# A helical minibinder against a bacterial cobalamin-binding protein

A leucine on a surface loop marked one end of the modelled binding site on the target, a bacterial cobalamin B12-binding domain-containing protein. From there the site ran past an arginine and a loop of small residues to a helix bearing threonine and lysine. The starting binder, 79 residues long, laid its first two helices across this surface. All structures and binding outcomes described here were computed, not measured.

Target sequence: MGKSLNRPIRVLVAKVGLDGHDRGAKVIATSLRDAGMEVIYTGLRQTPEMVVNAALQEDVDAIGISILSGAHMTVFPKLIEIMKQKNLTNVLITGGGIIPEADVLKLKSIGVAELFSPGTAMATIVDYIQTWVVEHRNF

Starting binder: GDEEEAAFEAFLGQVLYKANQRLGLDEGMEMIIALEEIADELAEEKDLKKFVKKLKKKGKKKQAKAFKKALKEAEKENQ

Structure prediction before any mutation:
């Protein structure tokens, strides 16, 4: 655990791509809220530009993307490109979905901090976000 | 059910992955945006050929060709 927090961690949770089911993203949002985080859930079918605009507007510490695996090599690089264009820096980029391990490595090389498989325990995701934000953001 | 929808999502993901390998970043993102416009219809009907038609109607010929080829390849792999 380590350090106490001066304010709640703010996390944007977004679903990007075709997936019409938001149950997993809602479960994640609920788990993050139960851990004391402020969660902005943007809903389904968000584009990278919509996600970045919301992240700027809400001044978030982290962006969590639930993504259809076939779109991951398009969505994450585009998200990072737009973040750079809009000077949104030092924000945790994470997400989940069915993503081949080789692609996870490539995405980490361009700025994604971590990607979780669908079976990952909620406590693991919570711990990761808390640790990353305390280490990289002003708390 | 949930299993039928999960299988469709996995198949769609396979097709998208193959199609994106044939496209540049912006072209791939345009395809994903176009896919989202018919997301509800596509999830209900599960007819990916309708998406190829949509891409052609939007003038996205490169994306339509890439998606159509990816669809055929994925169907062969799953036989």
């Amino acid at each position: 655990m380590g350090k106490s927090l001066n304010r709640p961690i703010r996390v944007l949770v977004a679903k990007v791509g075709l997936d019409g089911h938001d149950r997993g993203a809602k479960v994640i949002a609920t788990s993050l809220r139960d851990a004391g985080m402020e969660v902005i859930y943007t809903g389904l079918r968000q584009t990278p530009e919509m996600v970045v605009n919301a992240a700027l507007q809400e001044d978030v510490d982290a962006i969590g993307i639930s993504i259809l695996s076939g779109a991951h090599m398009t969505v994450f690089p585009k998200l990072i490109e737009i973040m750079k264009q809009k000077n949104l820096t030092n924000v945790l980029i994470t997400g989940g979905g069915i993503i081949p391990e080789a692609d996870v490595l490539k995405l980490k090389s361009i700025g994604v901090a971590e990607l979780f498989s669908p079976g990952t325990a909620m406590a693991t995701i919570v711990d990761y976000i808390q640790t990353w934000v305390v280490e990289h953001r002003n708390f | 059910g949930d299993e039928e929808e999960a299988a469709f999502e996995a198949f769609l993901g396979q097709v998208l992955y193959k199609a994106n390998q044939r496209l540049g970043l912006d072209e791939g993102m345009e395809m994903i945006i176009a896919l989202e416009e018919i997301a509800d219809e596509l999830a209900e009907e599960k007819d990916l050929k309708k998406f190829v038609k949509k891409l052609k109607k939007k003038g996205k010929k490169k994306q339509a060709k890439a998606f159509k080829k990816a669809l055929k390849e994925a169907e062969k792999e799953n036989q």

Each design was made by mutating the best design so far, initially the starting binder, and was compared with it.

## 1. I32R/A39L

In the binder's second helix, I32 rested on target A71 and T74, and A39 on target L18 and R45. Replacing both was predicted to destabilize the complex severely, and no reliable pose emerged. A charge in a largely nonpolar contact or crowding at position 39 could have been responsible.

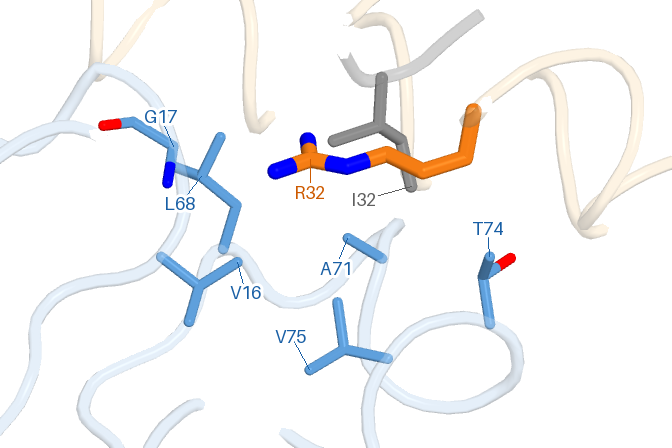
I32R near target A71 and T74, with the old side chain gray, the new one orange and target residues blue. Dashes in these pictures mark polar contacts in a single prediction; only those that persist from model to model count as bonds in the text.

## 2. E9A/L42F

Binder E9, in the first helix, hydrogen-bonded to target H21 near the like charge of target D19, while binder L42 touched target L18. The double mutant was a far poorer predicted binder and could not be placed with confidence. Any relief of repulsion may have been outweighed by the lost hydrogen bond or the bulkier ring.

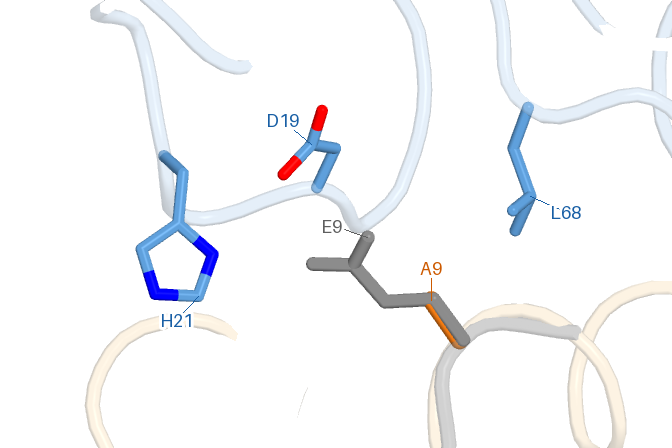
E9A, overlaid on the earlier pose, beside target D19, H21 and L68.

## 3. E9Y/Y17K

Binder E9, the partner of target H21, was changed along with Y17, which lay against target H72 and hydrogen-bonded to target D103. The pair was computed to be highly unfavorable, leaving the binding mode uncertain. Lysine could in principle pair with aspartate, but it lacks tyrosine's flat packing surface, one possible cause.

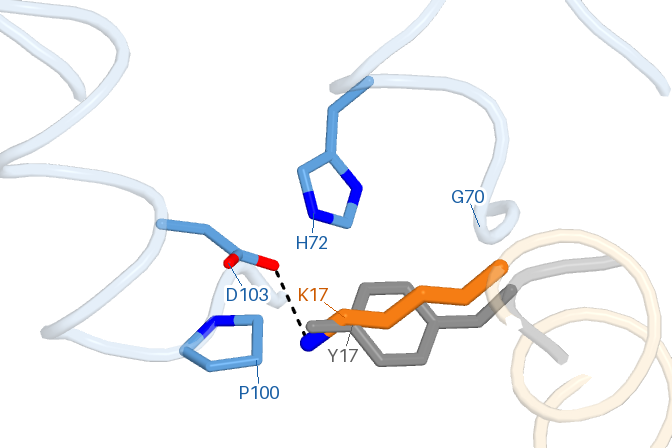
Y17K among target G70, H72, P100 and D103.

## 4. G13V/A39D

Binder G13 only grazed target S69 and G70, and binder A39 met target L18 and R45. These mutations were predicted to destabilize the complex. No dependable structure resulted, but valine may have crowded the target loop, or aspartate may have paid too much to shed water beside L18.

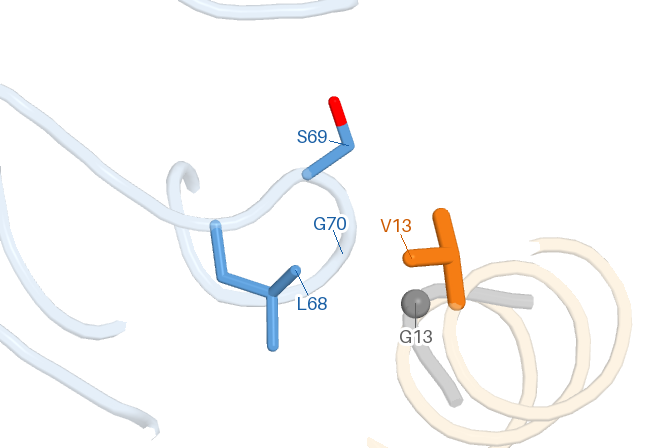
G13V facing target L68, S69 and G70.

## 5. I33E/K46E

Binder I33 contacted target T47, whereas K46, in a binder loop, had no lasting partner on the target. Glutamate at both positions gave a poorer predicted binder with an unsettled pose. Lost nonpolar contact or added negative charge could account for this.

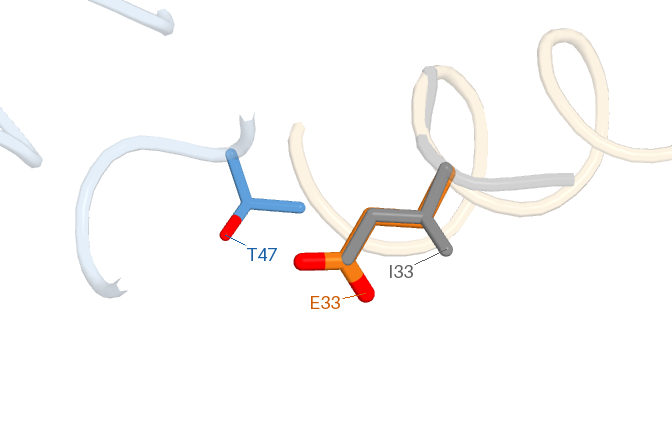
I33E next to target T47.

## 6. E5D

Near the binder's amino terminus, E5 leaned on target H21 and hydrogen-bonded to it. Shortening it to aspartate was computed to be roughly neutral. D5 only brushed the histidine, and binder L35 lost its contact with target L18, suggesting that neither interaction contributed much.

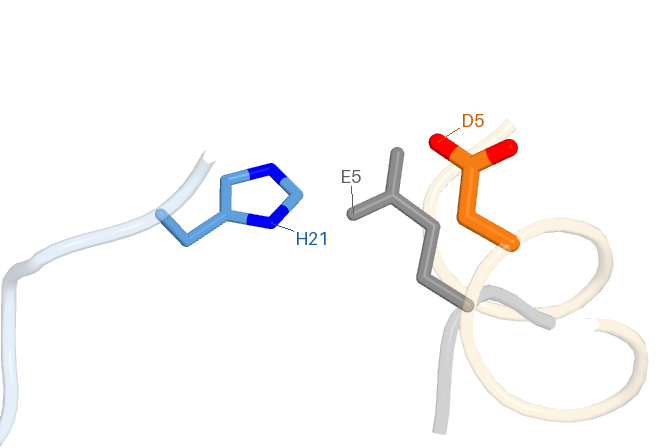
E5D beside target H21.

## 7. L12F/L35N

Binder L12 lay against target L18 and L68, and binder L35 reached L18 from the second helix. Together the mutations were computed to be unfavorable, and the new contacts could not be trusted. The target leucines may have suited aliphatic partners better than a rigid ring or a polar amide.

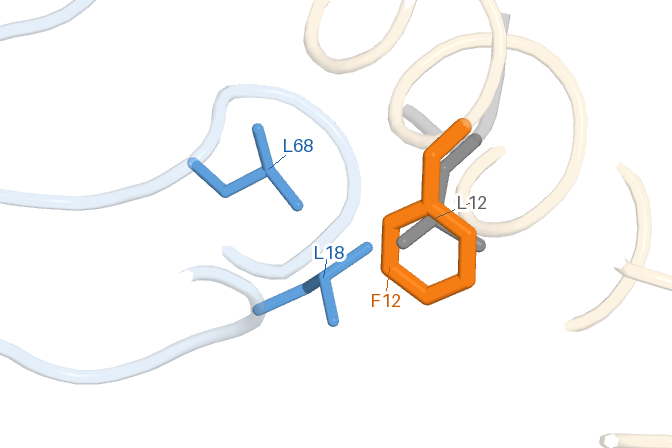
L12F with target L18 and L68.

## 8. I32L/L42K

Binder I32 covered target A71 and T74, while binder L42 adjoined target L18. The variant was a poorer predicted binder, without a well-defined pose. Placing a charge beside L18 was the more drastic chemical change, although the altered branching at position 32 could also have mattered.

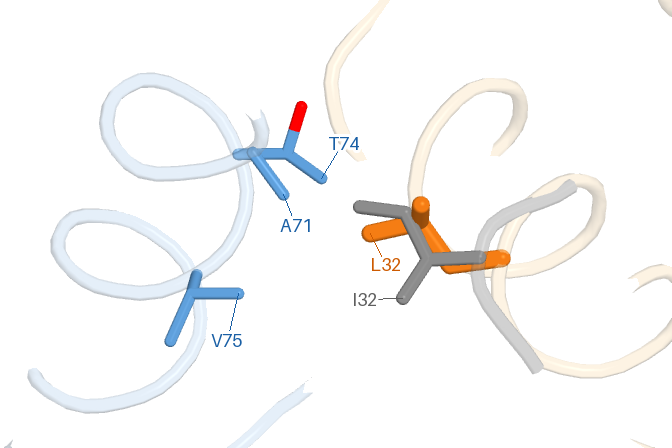
I32L near target A71, T74 and V75.

## 9. E9Q/A39Y

This design removed the charge of binder E9, near target D19 and H21, and enlarged A39, which faced target L18 and R45. The combination was predicted to destabilize the complex, and its geometry remained unresolved. Glutamine can still hydrogen-bond, so tyrosine's bulk was a plausible cause, though it was not tested alone.

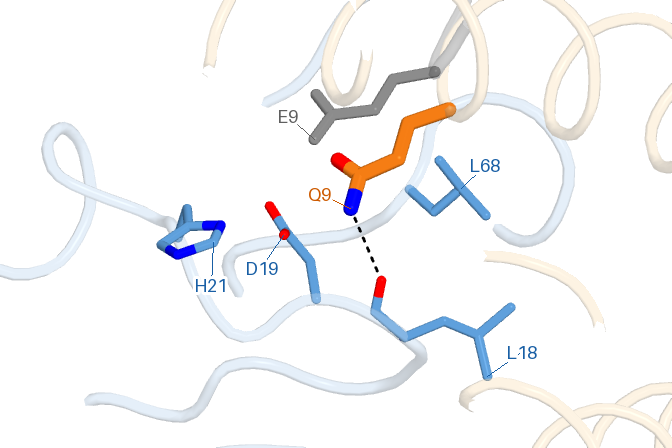
E9Q amid target L18, D19, H21 and L68.

## 10. N20M

From the first helix, binder N20 hydrogen-bonded to target T74 and the backbone of target G70. Methionine here was computed to be unfavorable, and no convincing arrangement was found. The longer side chain may have fitted poorly so close to the target backbone, while also giving up the amide's bonds.

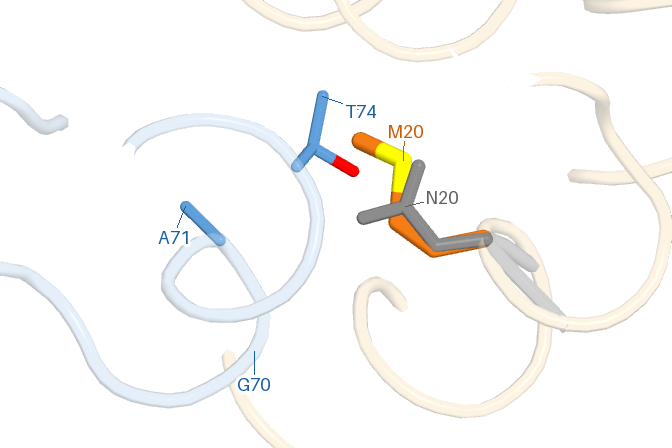
N20M alongside target G70, A71 and T74.

## 11. L12D/L16R

Binder L12 and L16, a helical turn apart, shared target L68 and also touched target L18 and G70, respectively. Charging both produced a much poorer predicted binder, with no credible placement on the target. The change probably broke up the nonpolar face of the first helix.

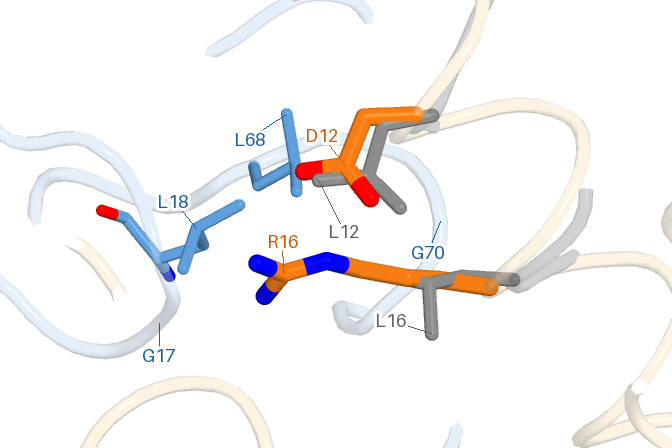
L12D and L16R, overlaid on the earlier pose, near target L18, L68 and G70.

## 12. E36L

In the middle of the second helix, binder E36 hydrogen-bonded to the backbone of target G17 and lay against target R45. Leucine was predicted to stabilize the complex greatly, and this became the best design so far.

L36 kept the contact with R45 but gave up the hydrogen bond. Binder F8 and A43 gained contact with target L18, while binder L35 lost it. The glutamate had formed no salt bridge with R45, so partly burying its charge probably cost more than its hydrogen bond repaid. Leucine could cover the arginine's hydrocarbon stem without that penalty. All later designs carried E36L.

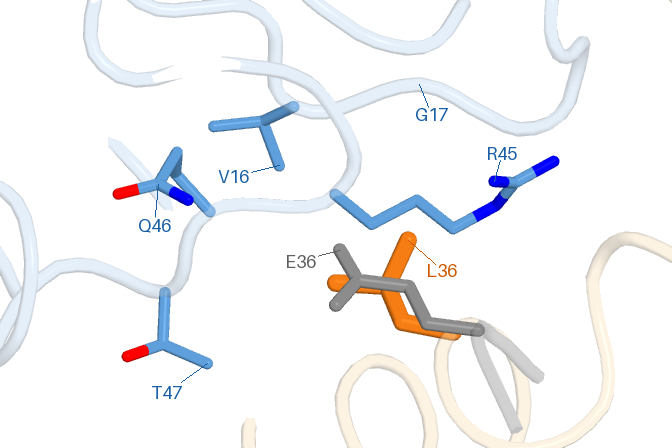
E36L near target G17, R45 and Q46.

## 13. M29V/A74V

Binder M29 spanned target P48, T74 and K78, whereas binder A74, in the fourth helix, made no persistent target contact. Predicted binding was essentially unchanged, and the mutations were not kept. V29 retained target T74 and K78 but no longer reached P48, a contact that therefore seemed dispensable.

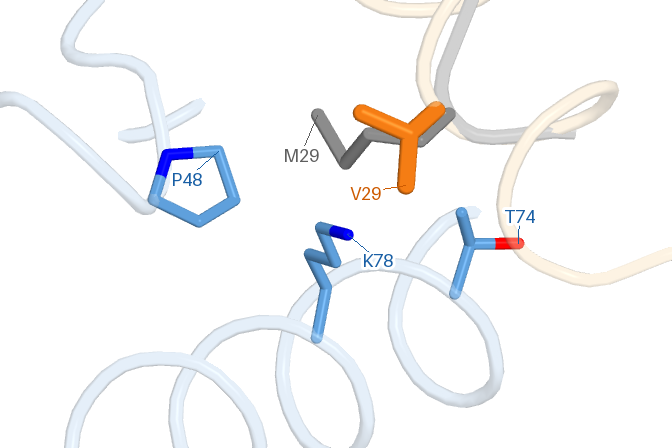
M29V with target P48, T74 and K78.

## 14. I32F

Binder I32, seated on target A71 and T74, was now changed alone. Phenylalanine was computed to be about neutral and was not carried forward. The ring touched target V16, G17, A71 and V75, but its position lost target T74, and binder A43 parted from target L18. Gains and losses may have cancelled. The room available here argued against size alone as the problem with earlier replacements.

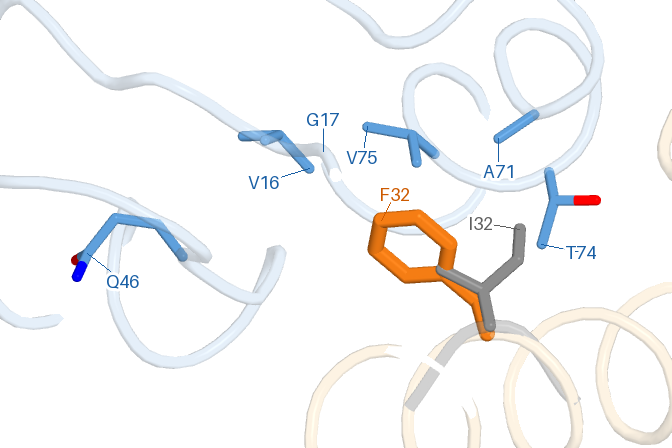
I32F among target V16, G17, A71, T74 and V75.

## 15. L25E/I32Q

Binder L25 lay along target T74, P77 and K78, and binder I32 met target A71 and T74. The polar pair was predicted to destabilize the complex strongly, and no secure pose remained. Losing nonpolar cover around T74 probably outweighed any attraction between the new glutamate and target K78.

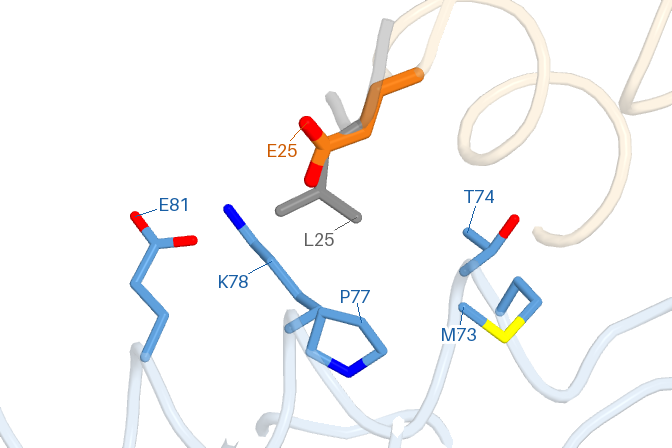
L25E near target T74, P77, K78 and E81.

## 16. N20A/A43S

In the best design so far, binder N20 hydrogen-bonded to target T74, and binder A43 touched target L18. The double mutant was a better predicted binder, and both mutations were kept.

A20 and S43 only skimmed those partners, and binder L16 lost contact with target G70, so the contacts did not explain the gain. Alanine favors helices more than asparagine does and needs less room than methionine, which would also fit design 10. Neither mutation, however, could be credited separately.

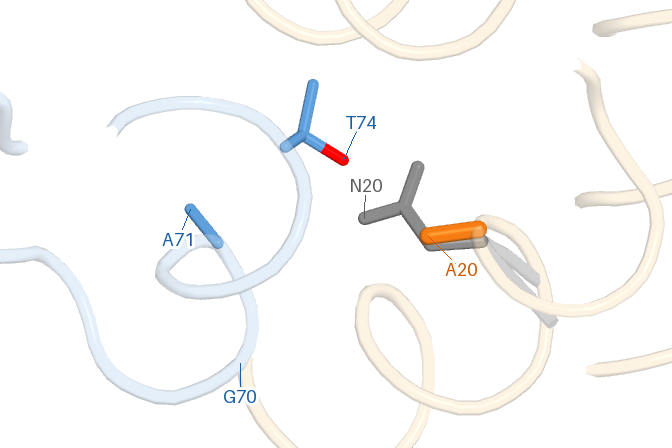
N20A beside target G70, A71 and T74.

## What this target wants from a binder

The best design overall was N20A/E36L/A43S, a far better predicted binder than the start, with a confidently modelled interface.

Final binder: GDEEEAAFEAFLGQVLYKAAQRLGLDEGMEMIIALLEIADELSEEKDLKKFVKKLKKKGKKKQAKAFKKALKEAEKENQ

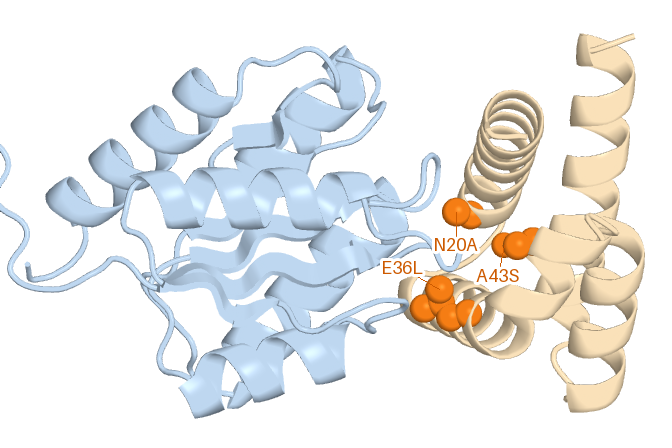
The final complex, with the target pale blue, the binder pale orange and the side chains from N20A, E36L and A43S as orange spheres.

The predictions favored a broad nonpolar face across two helices. Binder L12, L35, A39 and L42 surrounded target L18, and binder L16 covered target L68. Binder L25, M29 and I32 enclosed target T74, with valine tolerated at position 29 and phenylalanine at 32. The clearest single preference was for leucine over glutamate at position 36, against target G17 and R45. Alanine at 20 was favored together with serine at 43.

Polar pairs flanked this face: binder D26 and D40 formed salt bridges with target K78 and R45, respectively, and binder Y17 hydrogen-bonded to target D103. None was tested in isolation.

The predictions argued against methionine at 20 and against charged or amide side chains in place of the central leucines and isoleucines. Designs that enlarged A39 or replaced binder E9 also fared poorly, despite the closeness of E9 to target D19. Apart from N20M, these warnings came from paired mutations, so they applied more firmly to the combinations than to any one position.